The target was a bacterial VapC family toxin from a type II toxin-antitoxin system.

Target sequence: MTYLLDAHTLLWFVAGDATLPLSVRNLIEDRKTRRFVSIATLWEIAIKVNLGKLTMAVGFKELAPHYLLENDMSILPISVPHLQRFVQLPYHHRDPFDRLLIAQSIVEDMPILSRDGVFDAYDSERIWG

Starting binder sequence: MSEFEELASYLTDDQSEFMRAMISATAEMEDFREAAEEAARDDPEFARLYAGFRERNRREGLSAAEIRELFGTFLRILDKLGEMRRRKAQ

Predicted structure:
């Protein structure tokens, strides 16, 4: 199974934060799974760190690419099919980073590991808990 | 090298529409607008850079080359905001 992590899921995993359910942590740590983090998610994190709105347990350069590689997490780039789906999405949610992640999830057939129930309004599959 | 320059390496010239979307999405983030407006009140040089960015960002029909130039300006704004924040924290 191949999973796409949202920003909070990634950051809770990195920090060892108990907010991340054990079931989700087990999925991320299972060597039989493939894990992706969108380049858009990394941009969102980088912006918030730069603005002082997000504090991370590790520096951003340690997170990407170093930490991702050590945990067998791949960076998912943006493709034209992702953008085509993004512009077609219903406007149930205004966050453009979330909407792009949803588009990538649908196009790539990757369930999203996220606590945010807003994703349930779309054709993407969300897994939490 | 800044973290933004590393992330930009994943974007190619044929992804100029995505660069445009990322610029616009970030420019509309409340956290970004608040930080940029505060910096503009504190630093006239930043205010000019930010005002120029905002004017160009409102234009439609930008060519791929124009989008790359706007993206470069956007990266300069992010670098300056980070530098100013770090100085205030010392």

All structures and changes in binding described here were predicted by a computational model, not measured.

## Candidate 1

The swap F4→I replaced a ring in the binder's helix 1 that lay against target W43, A46, I47 and N50. The candidate scored below its parent, the starting design, and was dropped. It could not be placed reliably on the target; perhaps a short, branched side chain could not cover the same patch.

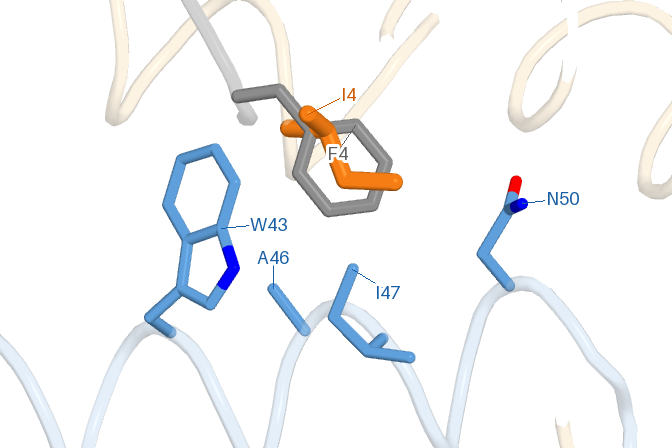
F4→I beside target W43, A46, I47 and N50, with the old side chain gray, the new one orange and target residues blue. In every panel, a dashed line is a polar contact in that particular model; only those that persist from model to model count as bonds in the text.

## Candidate 2

Q15→V, D31→S and L75→Y came together. Binder Q15 had hydrogen-bonded to the target backbone at I78, while D31 and L75 touched target K53 and W43, respectively. The set was predicted to be deleterious. Its binding arrangement was uncertain, and no single swap could be blamed.

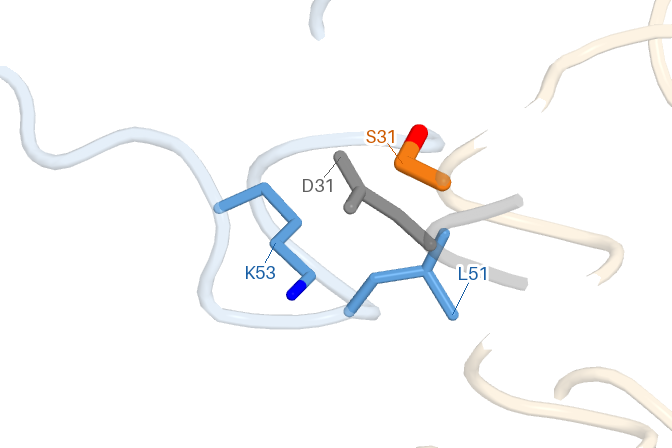
D31→S near target L51 and K53.

## Candidate 3

L7→Q and L75→A changed two leucines that met target W43; L7 also reached target I39, L42 and F60. The pair was predicted to diminish binding. No dependable pose emerged, but making one leucine polar and shortening the other plausibly stripped nonpolar cover from W43.

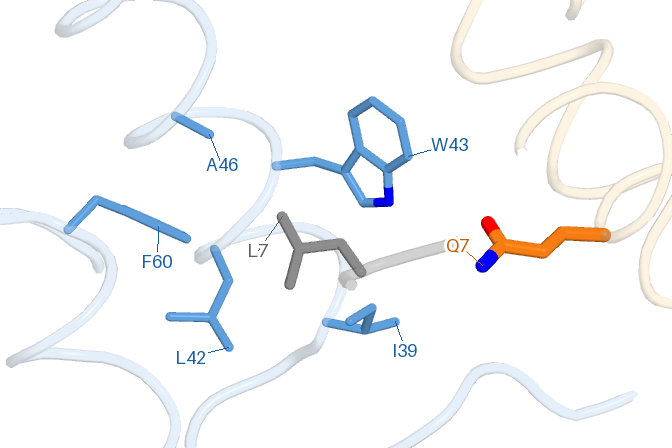
L7→Q overlaid on the parent's pose, with target I39, L42, W43, A46 and F60.

## Candidate 4

L11→F altered a loop residue that grazed target W43. It came with R85→N in helix 5, where arginine had hydrogen-bonded to the backbone of target N50 and touched L51 and G52. This candidate scored far above the parent and replaced it. F11 only brushed target I78, and N85 kept just the L51 contact, so the contacts did not explain the gain.

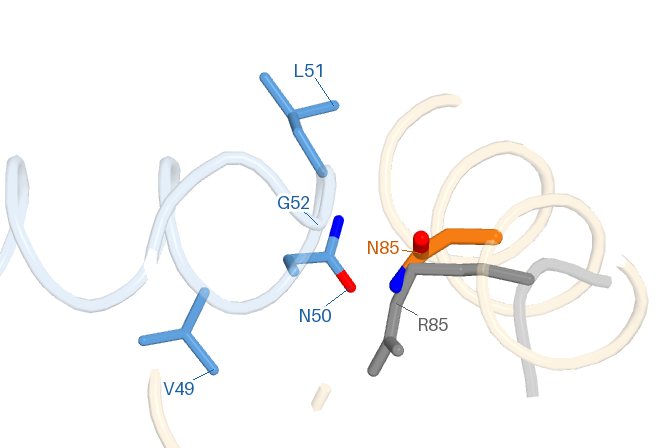
R85→N alongside target V49, N50, L51 and G52.

## Candidate 5

F4→M, F11→Y and T26→A involved the ring on the target's W43 patch, the loop residue near target I78, and a helix 2 threonine that hydrogen-bonded to W43 and touched target I47. Predicted binding fell sharply. M4 retained the ring's partners and Y11 met target I39, but A26 lost the hydrogen bond, and binder F18 and F74 came away from W43. Looser packing around that tryptophan may have been the shared cost.

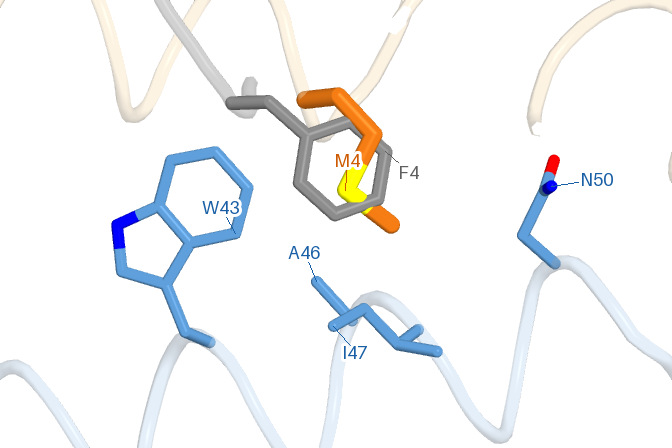
F4→M against target W43, A46, I47 and N50.

## Candidate 6

Y10→I removed a helix 1 ring that rested on target I39 and I75. The swap scored below the parent. I10 held no consistent target contact, suggesting that a nonpolar side chain needed tyrosine's reach here.

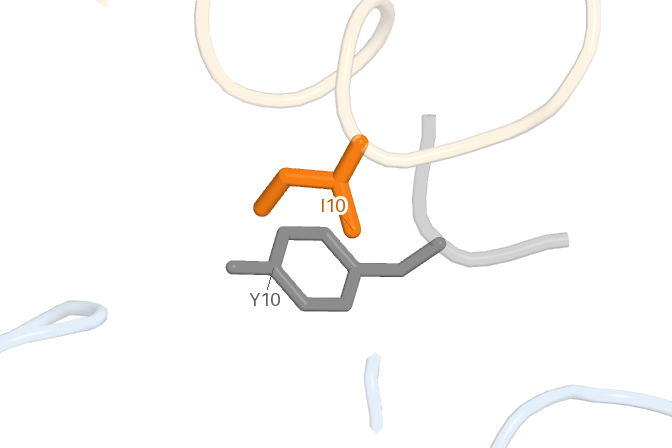
Y10→I, with the parent overlaid on the new pose and no target residue near enough to draw.

## Candidate 7

Y10→I, at the contact with target I39 and I75, was paired with T26→F, at the contact with target W43 and I47. Together they were predicted to be strongly deleterious. The binder shifted: I10 touched only I39, and F26 met target I47, L51 and F97 without the hydrogen bond to W43. Since Y10→I alone had cost less, the bulky ring probably added to the damage.

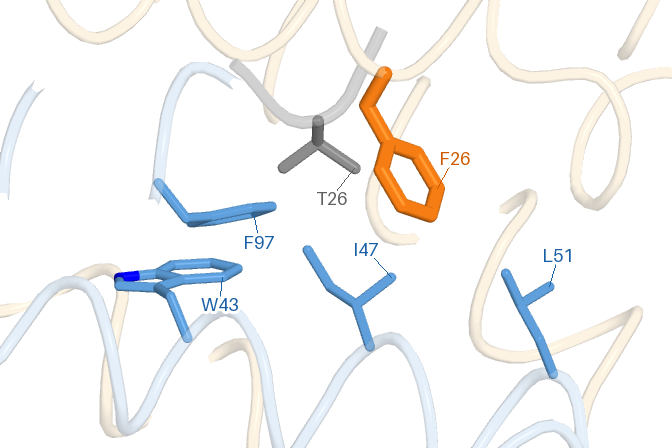
T26→F among target W43, I47, L51 and F97.

## Candidate 8

F32→A truncated a helix 3 residue that only skimmed target L51 in the parent. The candidate scored far lower. A32 skimmed L51 too, leaving the drop unexplained by target contacts. The ring may have braced the binder's own fold.

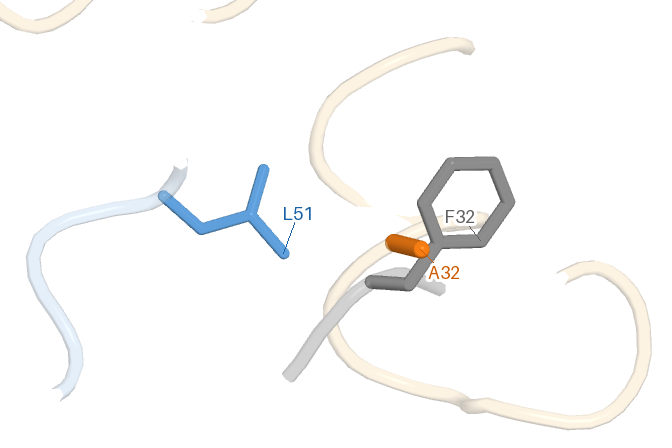
F32→A next to target L51.

## Candidate 9

F4→M, on the target's W43 patch, was combined with E6→D and E17→N. Binder E6 had lightly touched target K61, and E17 target V80 and L83. The trio was predicted to diminish binding greatly. M4 lost target N50, D6 settled against K61, and N17 remained peripheral. All candidates lacking F4 had scored lower, consistent with a need for its flat ring, although methionine was never tested alone.

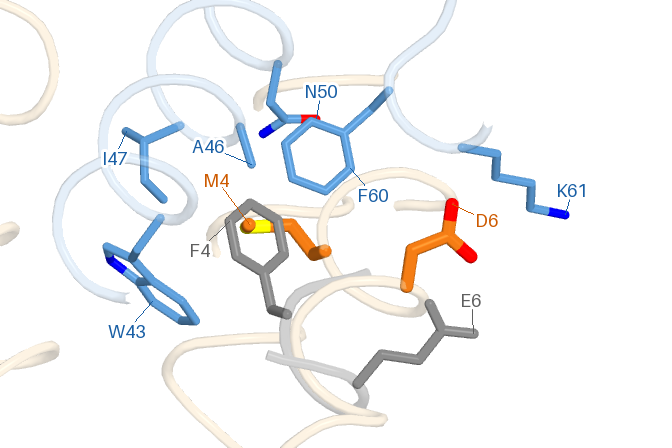
F4→M and E6→D with target W43, A46, I47, N50, F60 and K61.

## Candidate 10

Y10→D put an acid where the ring had met target I39 and I75. It was predicted to be deleterious. Like isoleucine alone, aspartate made no lasting target contact, again suggesting insufficient reach; its charge was also an unlikely match for those nonpolar partners.

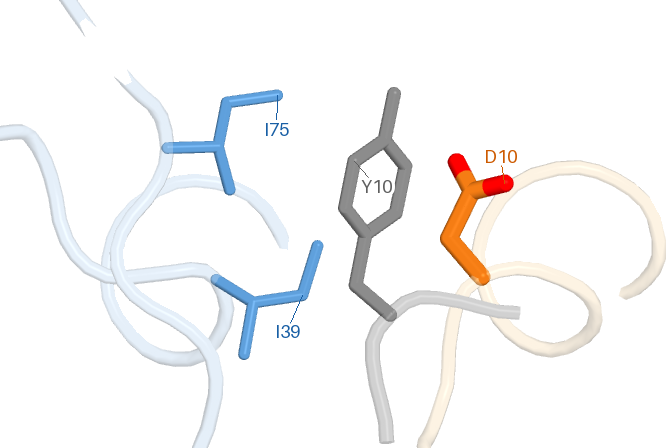
Y10→D with target I39 and I75.

## Candidate 11

E34→L changed a helix 3 glutamate at the fringe of target K53. The result scored below the parent. L34 found no steady partner, and the pose moved, bringing binder Q15 onto target I78 while L7, F18 and M22 each lost some packing. Losing a weak attraction to the lysine may have contributed.

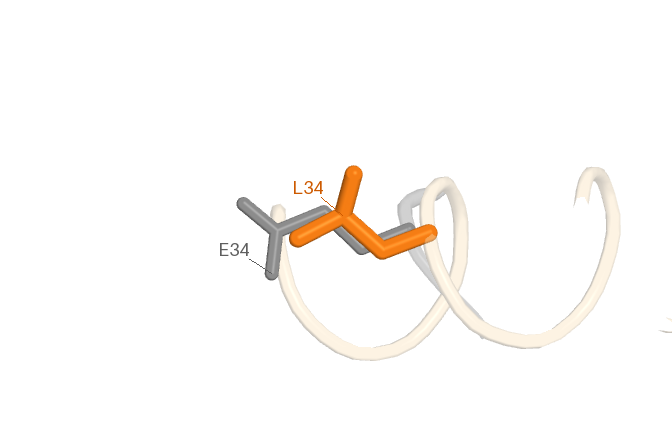
E34→L, with the parent overlaid on the new pose and no target residue within drawing range.

## Candidate 12

F18→A cut back a helix 2 ring that contacted target I39, W43 and I78. The swap was predicted to boost binding, and this candidate became the parent. A18 kept I78, while binder F11 reached W43, M22 reached target F97, and the M1 backbone hydrogen-bonded to target K61. Binder T26 lost its hydrogen bond and M29 left target K48, but the freed space seemingly let neighbours settle better.

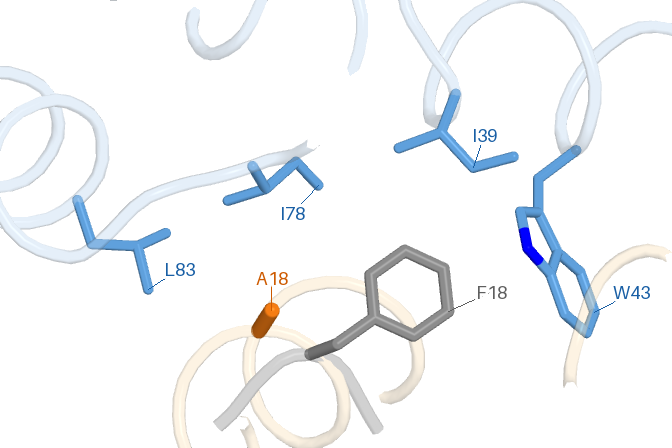
F18→A facing target I39, W43, I78 and L83.

## Candidate 13

A8→K, F71→M and L81→H were made together. Binder A8 had grazed target W43; in helix 5, F71 lay against W43 and L81 against target L51. The candidate scored far below the parent. H81 added a hydrogen bond to target N50, but binder L75 lost W43 and N85 lost L51. The new polar contact apparently could not offset poorer packing, though the swaps' effects were not separable.

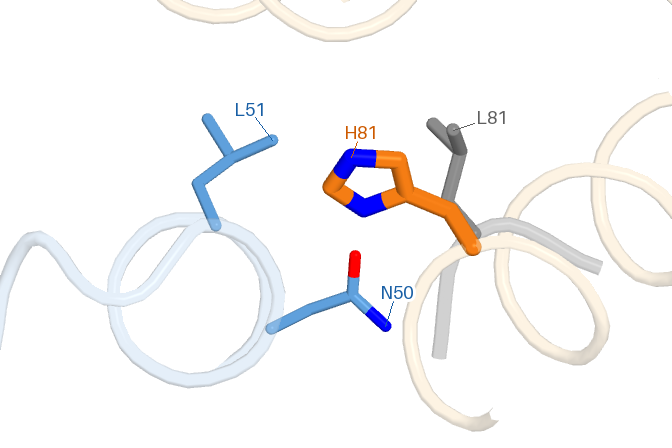
L81→H beside target N50 and L51.

## Candidate 14

M22→W enlarged a helix 2 residue nestled among target A40, W43 and F97. A large loss of binding was predicted. W22 additionally reached target I78 and L100, yet binder M1, A18 and M29 lost their contacts with target K61, I78 and E44, respectively. The rigid indole probably disturbed a fit that flexible methionine allowed.

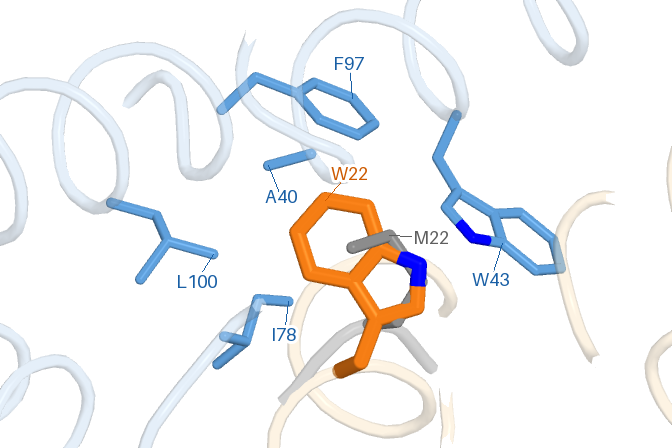
M22→W among target A40, W43, I78, F97 and L100.

## Candidate 15

A18→M and E28→D changed helix 2 residues touching target I78 and P96, respectively. The pair scored below the parent. M18 spread across target I78, S79, V80 and L83, while the shorter D28 nearly lost P96. As with phenylalanine at 18, binder M1 lacked its hydrogen bond to target K61. That fit a preference for a small residue, though D28 could also have been responsible.

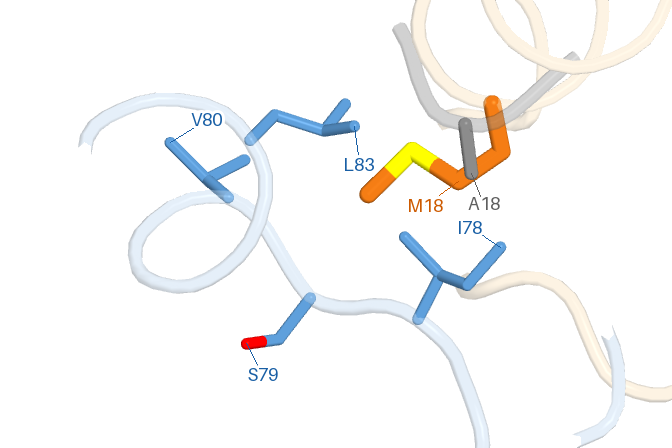
A18→M with target I78, S79, V80 and L83.

## Candidate 16

F74→L, L75→I and N85→R all lay in helix 5, where F74 and L75 contacted target W43 and N85 touched target L51. The combination was predicted to be beneficial and was carried forward. L74 and I75 only brushed W43, while R85 regained target G52 and the hydrogen bond to the N50 backbone. Binder T26 also bonded to W43 again. These restored contacts may have outweighed the lighter packing, but no swap was isolated.

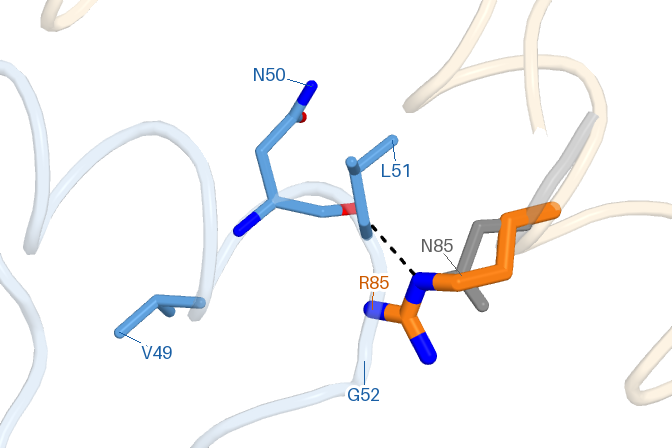
N85→R alongside target V49, N50, L51 and G52.

## Candidate 17

E17→K reversed a charge in helix 2, at the margin of target V80 and L83. It was predicted to be neutral, and the parent stayed. K17 merely grazed L83, so the position was probably exposed enough to accept either charge.

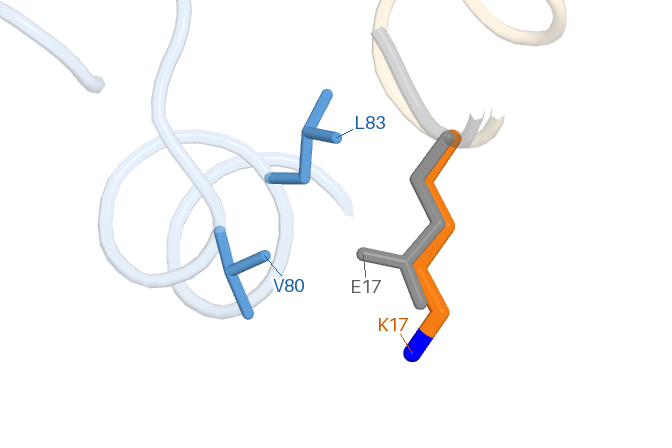
E17→K near target V80 and L83.

## Final design

Candidate 16 was the best overall and scored far above the start. It carried L11→F, F18→A, F74→L and L75→I, with position 85 back at its original arginine.

Final binder sequence: MSEFEELASYFTDDQSEAMRAMISATAEMEDFREAAEEAARDDPEFARLYAGFRERNRREGLSAAEIRELFGTLIRILDKLGEMRRRKAQ

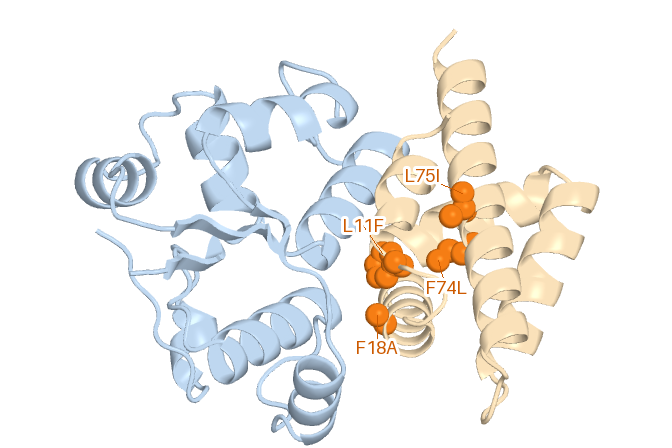
The final complex, with the target pale blue, the binder pale orange and side chains that differ from the start as orange spheres.

## What the predictions favored

The predictions favored a largely nonpolar surface around target W43 and I47. On the binder, that meant aromatic rings at 4 and 10, flexible methionine at 22, and small alanine at 18. Combined swaps gave less direct support to leucine at 7, phenylalanine at 11 and a hydrogen-bonding threonine at 26. In helix 5, nonpolar F71, L78 and L81 covered target W43, I47 and L51, while R85 reached the backbone of target N50.

The predictions disfavored bulk at binder positions 18 and 22, and probably 26, along with loss of the rings at 4, 10 or 32. Sparse target contact did not make a position safe to change: E17 tolerated lysine, but replacing F32 or E34 diminished predicted binding.